Side-chain substitutions in a nanobody against a DUF393 protein

The nanobody covers a mixed surface of strand, loop and helix on a DUF393 domain-containing protein from Alphaproteobacteria, where isoleucines lie among polar and charged residues. All structures and changes in binding described here come from computation, not experiment.

Target sequence: MKKVFYDGNCPICKREIEVYKKLNQNKSIRWYNIYNNNKALKIINKSREECLKAFHVIDKNIIYKETDAFFILWKDIKYFRILYYLFNFKIIKFFLNFIYKIYANYRYNKLYKNK

Starting nanobody: QVQLQESGGGLVQAGGSLRLSCAVSGSKLKIHGADWYRQAPGKQRELVASLHNDKYIEYADSVKGRFTITRDNAKNTVYLQMNSLKPEDTAVYYCHALFGNPPNENRFLMYWGQGTQVTVSS

Computed backbone of the complex, before any changes:
């Protein structure tokens, strides 16, 4: 059973998750909005800051974060499975994760540090 | 192949102290974080203490001020110091550890220990 942890206060993130839910081909997936949800945070047992900074997916005994989390989820999402097979290579994932870290850090600072 | 081994449990009188250890065997994986859980007979397993990234520490209300979680990076071991023990602390204590999976910083492996019995007598 996969468990998906996302920031429901982030408009882009929320829209992306809604697309995934509509195209989801694995009904056993559990979706956890971690924004203002201490129960969800206790399931993953990570800090709120860590979960707001990056996307996380639990599958079996592995916590995946950032690009690895997207890739493990995409295996169960109609059409997005193609992206997994096309891009699931170490070099490509490393580059994609570098870009993701830049975007995610910018997004976190904009939503939670810029007031 | 990766095994967590708890030690330091046993029988102690109320008011006494015990120090539990959680160490890795069968692997060079480094502990990045760990939780201590306990399960008393007939009850559900409950979180006692959590240590993540040396920055995030959390205790259950029932043990706050009495228990301390620490990590020794050189020995790759996590400890739970239990002071002022009470009979209600009697349980099997489990270590649940989070390991990095180098070279991939985006994956964490989770393993449970087998548990160690702590019995606190009156």
């Amino acid at each position: 059973m996969k468990k998906v942890f996302y920031d429901g206060n982030c408009p882009i993130c929320k829209r992306e998750i809604e697309v995934y839910k509509k195209l989801n081909q694995n009904k056993s997936i559990r979706w956890y909005n971690i924004y203002n949800n201490n129960k969800a945070l206790k399931i993953i047992n990570k800090s709120r800051e860590e979960c707001l900074k990056a996307f996380h997916v639990i599958d079996k005994n592995i916590i995946y974060k950032e690009t690895d989390a997207f890739f493990i989820l995409w295996k169960d999402i109609k059409y997005f499975r193609i992206l997994y097979y096309l891009f699931n290579f170490k070099i490509i994932k490393f580059f994609l994760n570098f870009i993701y870290k830049i975007y995610a850090n910018y997004r976190y600072n904009k939503l939670y540090k810029n007031k | 192949q990766v095994q967590l081994q708890e030690s330091g449990g046993g029988l102690v009188q109320a008011g006494g102290s015990l120090r539990l250890s959680c160490a890795v065997s069968g692997s060079k994986l480094k502990i990045h974080g760990a939780d201590w859980y306990r399960q008393a007979p007939g009850k559900q397993r409950e979180l006692v203490a959590s240590l993540h990234n040396d920055k995030y520490i959390e205790y259950a209300d029932s043990v706050k001020g009495r228990f301390t979680i620490t990590r020794d990076n050189a020995k790759n071991t996590v400890y739970l110091q239990m002071n002022s023990l009470k009979p209600e602390d009697t349980a099997v204590y489990y270590c649940h550890a989070l390991f990095g999976n180098p070279p991939n910083e985006n994956r964490f492996l989770m393993y449970w220990g087998q548990g160690t019995q702590v019995t606190v007598s009156s």

Numbering is sequential along each chain, not by an antibody scheme. The binder's CDR3 runs along the target from Asn61 to Lys65, making backbone hydrogen bonds, while CDR1 and CDR2 meet the region from target Asn45 to Glu49. Each candidate is made from, and compared with, the reference: the best design so far, initially the starting nanobody.

Candidate 1. With p.Met110Gln, in CDR3, predicted affinity decreases sharply. The binder's Met110 lies against target Ile58, Asn61 and Ile63, and its backbone hydrogen-bonds to Asn61. The glutamine variant cannot be placed reliably on the target. Glutamine is similar in length, so the likely problem is a polar amide among isoleucines.

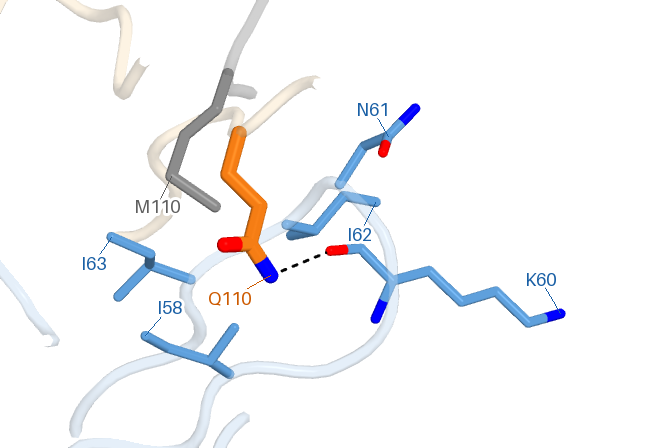
p.Met110Gln near target Ile58, Asn61 and Ile63, with the old side chain gray, the new one orange and target residues blue. Here and below, any dashes link polar atoms that lie close in one sampled model; the text goes by what most predictions agree on, which may be fewer bonds.

Candidate 2. Predicted affinity decreases with p.Phe108Tyr, also in CDR3. The binder's Phe108 pairs its backbone with target Ile63 and rests against Lys65. Tyrosine adds only a hydroxyl, which may be awkward to accommodate, but the modelled complex is too uncertain to show why.

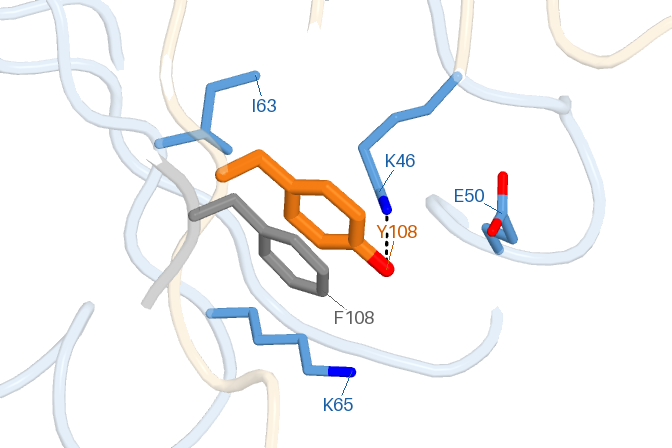
p.Phe108Tyr with target Lys46, Ile63 and Lys65.

Candidate 3. The combination p.Tyr56Phe + p.Asn106Gly + p.Phe108Asn brings a large decrease in predicted affinity. In the reference, CDR2 Tyr56 contacts target Ser47, while CDR3 Asn106 pairs its backbone with Lys65, lies against Glu66 and Asp68, and hydrogen-bonds to Asn97. The candidate loses a hydroxyl, an amide and the Phe108 ring together and has no dependable binding geometry, so their effects cannot be separated.

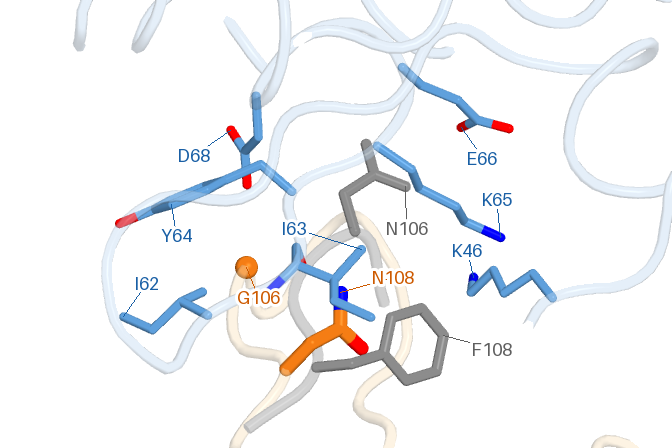
p.Asn106Gly and p.Phe108Asn, overlaid on the earlier design's pose, beside target Ile63, Lys65 and Asp68.

Candidate 4. p.Asn106Lys decreases predicted affinity steeply. A positive charge might seem suited to target Glu66 and Asp68, but no credible complex emerges. Losing the amide of the binder's Asn106, which hydrogen-bonds to target Asn97, may contribute.

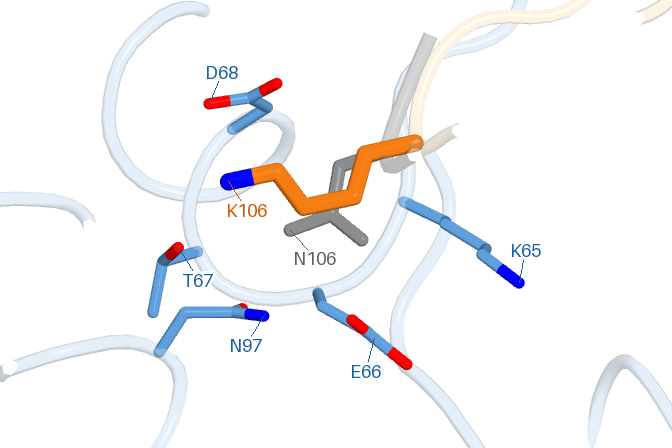
p.Asn106Lys with target Glu66, Asp68 and Asn97.

Candidate 5. Under p.Asn106Arg, predicted affinity is essentially unchanged, and the reference stays. Arginine keeps the backbone pairing with target Lys65 and still touches Asn97, trading that hydrogen bond for a salt bridge to Asp68. Charge alone cannot explain the contrast with lysine; perhaps the flat, hydrogen-bonding guanidinium group is a better stand-in for an amide.

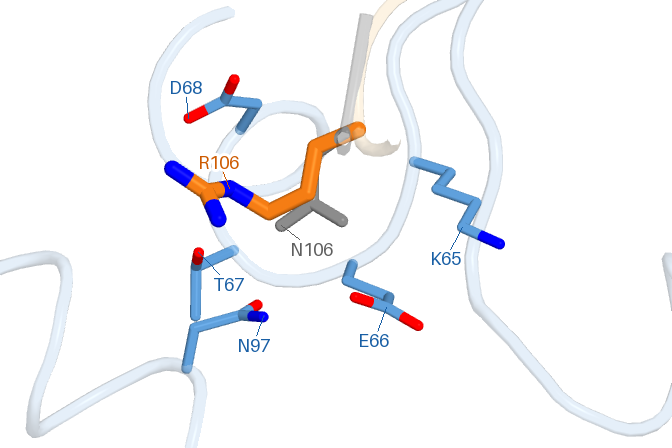
p.Asn106Arg with target Lys65, Asp68 and Asn97.

Candidate 6. A large decrease in predicted affinity follows p.Asn106Phe, and the binder's placement becomes uncertain. A phenyl ring can offer neither a hydrogen bond to target Asn97 nor a salt bridge to Asp68, and probably suits this polar site poorly.

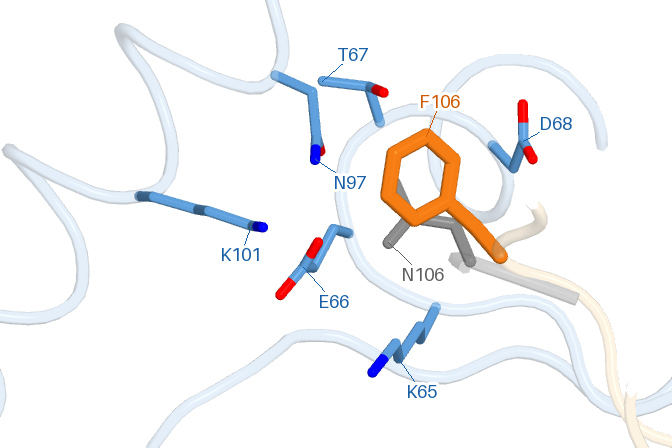
p.Asn106Phe with target Glu66, Asp68, Asn97 and Lys101.

Candidate 7. With p.Phe108Asn alone, predicted affinity decreases greatly. No trustworthy pose remains, plausibly because a short amide cannot replace the ring against the hydrocarbon part of target Lys65. This substitution could by itself account for the result of candidate 3, although the other two need not be harmless.

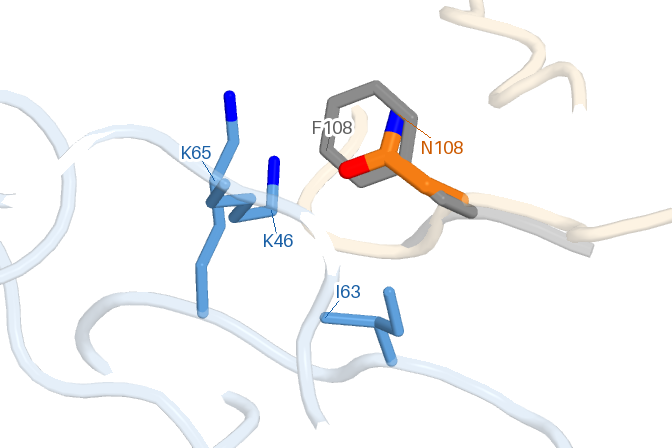
p.Phe108Asn with target Lys46, Ile63 and Lys65.

Candidate 8. For p.Tyr56Val + p.Glu105Val + p.Phe108Tyr, predicted affinity decreases markedly. The binder gives up the ring beside target Ser47 and a CDR3 carboxylate that only grazes Lys65, and the new contacts cannot be determined. The decrease exceeds that with Tyr108 alone, suggesting that one or both valines add to the cost.

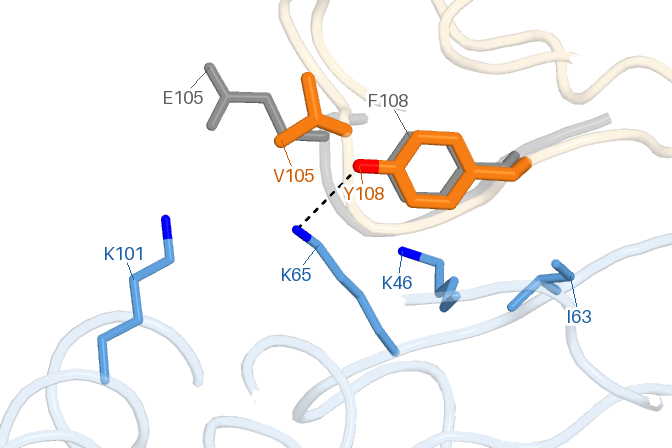
p.Phe108Tyr and p.Glu105Val with target Ile63, Lys65 and Lys101.

Candidate 9. Predicted affinity increases with p.Leu98Thr, in CDR3, and this candidate becomes the reference. Leucine sits against target Ile63, whereas the smaller, more polar threonine scarcely reaches it. Elsewhere, binder His52 gains a hydrogen bond to the backbone of target Asn45, and Phe108 loses its packing with Lys65. The benefit may therefore be indirect, with reduced bulk letting the binder settle differently.

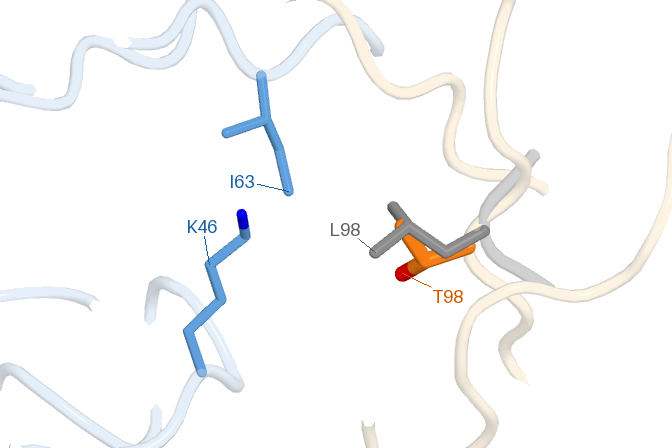
p.Leu98Thr with target Lys46 and Ile63.

Candidate 10. p.Ser50Tyr + p.Glu105Gln + p.Met110Lys decreases predicted affinity by a wide margin. In the reference, CDR2 Ser50 just brushes target Asn45, and Glu105 now forms a salt bridge with Lys101. The candidate adds bulk at the first site, removes the charge at the second and puts a charge beside target Ile58 and Ile63. Its pose is unresolved. Lys110 is a suspect, given candidate 1, but is not tested alone.

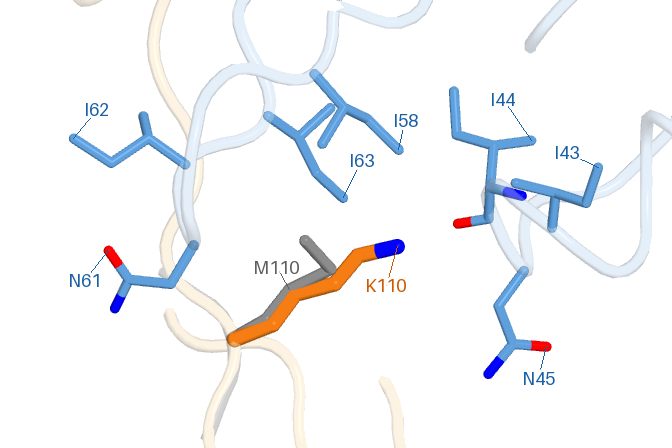
p.Met110Lys, overlaid on the earlier design's pose, near target Ile58, Asn61 and Ile63.

Candidate 11. With p.His96Tyr, at the base of CDR3, predicted affinity decreases. Histidine makes only glancing contact with target Asn45, while the larger tyrosine presses against it. Binder Phe108 regains its packing with Lys65, but Met110 loses a backbone hydrogen bond to Asn61. These mixed changes do not clearly explain the result.

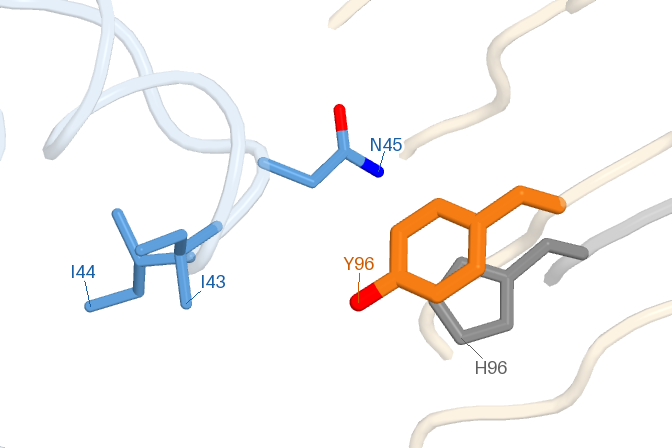
p.His96Tyr with target Ile43, Ile44 and Asn45.

Candidate 12. p.Asp35Ser + p.Asn53Ala + p.Met110Leu produces a large increase in predicted affinity, and all three are carried into the new reference. CDR1 Ser35 keeps aspartate's hydrogen bond to target Asn45 with less bulk and no charge. CDR2 Ala53, like the asparagine before it, hardly meets Glu50. Leu110 retains backbone pairing with Asn61 and nonpolar contact with Ile63, but no longer lies against Ile58.

Elsewhere, binder Asp54 gains a hydrogen bond to target Ser47, though it approaches the like charges of Glu49 and Glu50. Binder Tyr56 loses a hydrogen bond to Glu49, and Leu109 its packing with Ile62. The contacts do not readily explain so large a gain, and no single substitution can be credited.

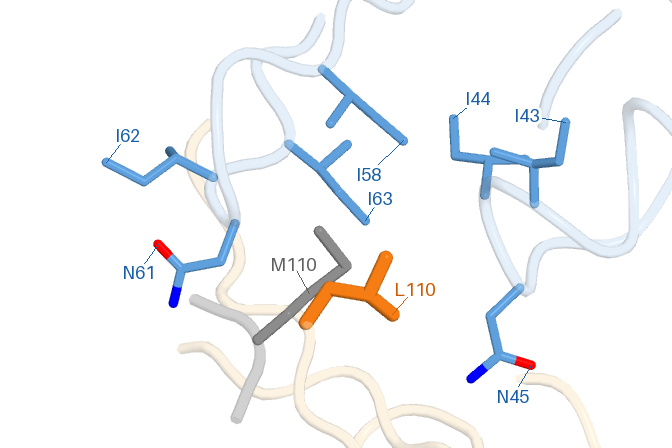
p.Met110Leu with target Ile58, Asn61 and Ile63.

Candidate 13. Predicted affinity decreases sharply with p.Leu110Asn, and no convincing complex is obtained. Asparagine resembles leucine in shape but presents an amide to target Ile63. Together with candidate 1, this suggests that binder position 110 needs a nonpolar side chain.

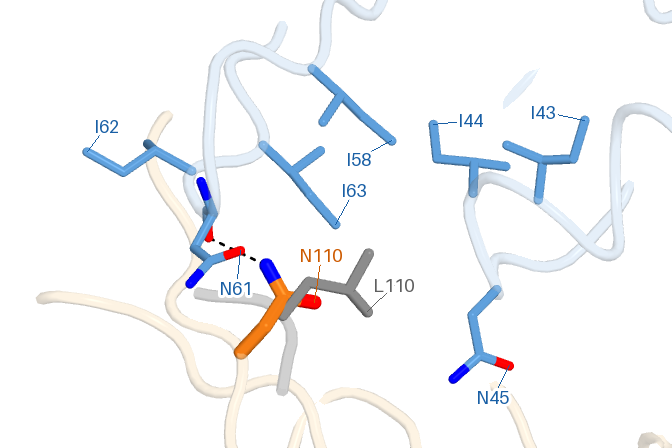
p.Leu110Asn with target Ile58, Asn61 and Ile63.

Candidate 14. For p.Asn106Ser + p.Phe108Tyr + p.Tyr111His, all in CDR3, predicted affinity decreases. The backbone pairing at 106 and 108 survives, and His111 keeps tyrosine's hydrogen bond to target Asn61. Ser106 hydrogen-bonds to Asp68 instead of Asn97, while Tyr108 exchanges packing with Ile63 for packing and a hydrogen bond with Lys65. The new polar contacts apparently fail to compensate. The result agrees with candidate 2, but does not isolate Tyr108.

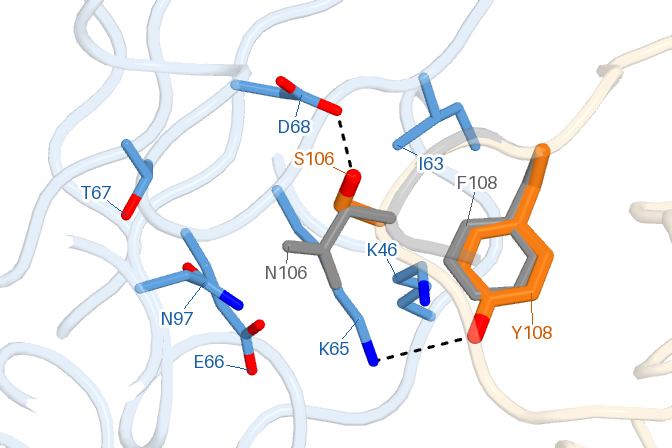
p.Asn106Ser and p.Phe108Tyr with target Ile63, Lys65, Asp68 and Asn97.

Candidate 15. p.Phe108Trp decreases predicted affinity. The indole keeps phenylalanine's contact with target Ile63 and extends to Lys46 and Lys65, while binder Asn106 gains a hydrogen bond to the Lys65 backbone. These added contacts leave the decrease unexplained. Since tyrosine, asparagine and tryptophan all fare worse, the site may prefer a wholly nonpolar ring of phenylalanine's size.

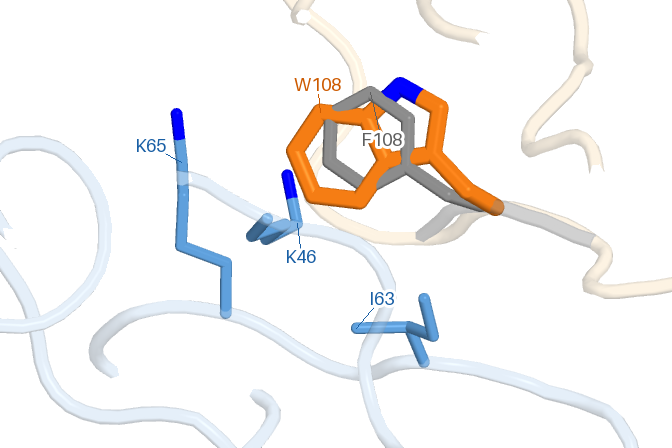
p.Phe108Trp with target Lys46, Ile63 and Lys65.

Candidate 16. With p.His96Tyr on the current reference, predicted affinity increases, and the substitution is kept. Tyrosine preserves histidine's backbone hydrogen bond to target Asn45, lies against that residue, and adds a hydrogen bond to the backbone of Ile43 not seen in candidate 11. The two candidates differ only at binder positions 35, 53 and 110, so those substitutions presumably allow the ring a more favorable placement. The same substitution can have opposite effects in different backgrounds.

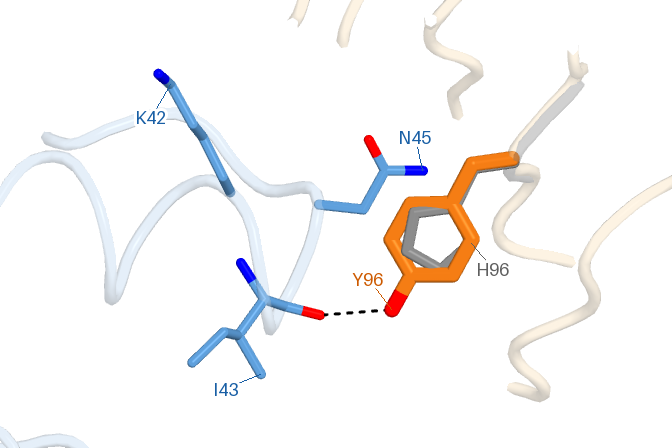
p.His96Tyr with target Lys42, Ile43 and Asn45.

The best design overall is candidate 16, which carries p.Asp35Ser + p.Asn53Ala + p.His96Tyr + p.Leu98Thr + p.Met110Leu. Its interface is modelled with confidence, and its predicted affinity is far above that of the starting nanobody.

Final nanobody: QVQLQESGGGLVQAGGSLRLSCAVSGSKLKIHGASWYRQAPGKQRELVASLHADKYIEYADSVKGRFTITRDNAKNTVYLQMNSLKPEDTAVYYCYATFGNPPNENRFLLYWGQGTQVTVSS

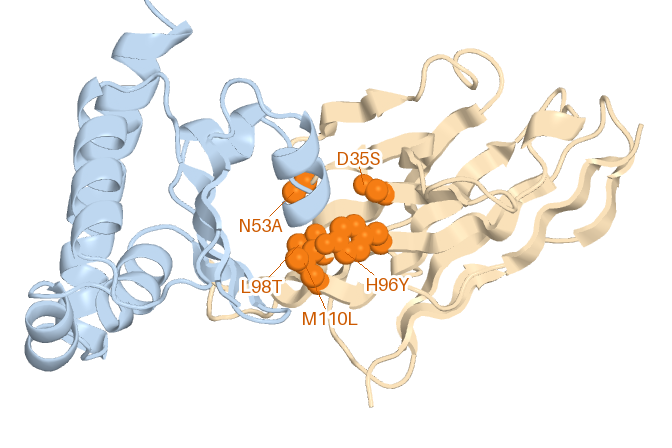
The final complex, with the target pale blue, the binder pale orange and side chains that differ from the start as orange spheres.

Against this target, the predictions favor a CDR3 whose positions 106, 108 and 110 pair through the backbone with target Lys65, Ile63 and Asn61. Position 110 needs a nonpolar side chain, leucine or methionine, and position 108 does best with phenylalanine. Position 106 suits asparagine or arginine. Nearby, binder Glu105 and Arg107 form salt bridges with target Lys101 and Asp68, though their individual value is untested.

Around target Asn45, the predictions favor hydrogen-bonding partners: the binder's Ser35, His52, Tyr96 and Thr98 all bond to it in the final model. Threonine is preferred to leucine at 98, while tyrosine at 96 helps only in the background containing Ser35, Ala53 and Leu110. The substitutions to avoid are polar residues at 110, tyrosine, tryptophan or asparagine at 108, and lysine or phenylalanine at 106.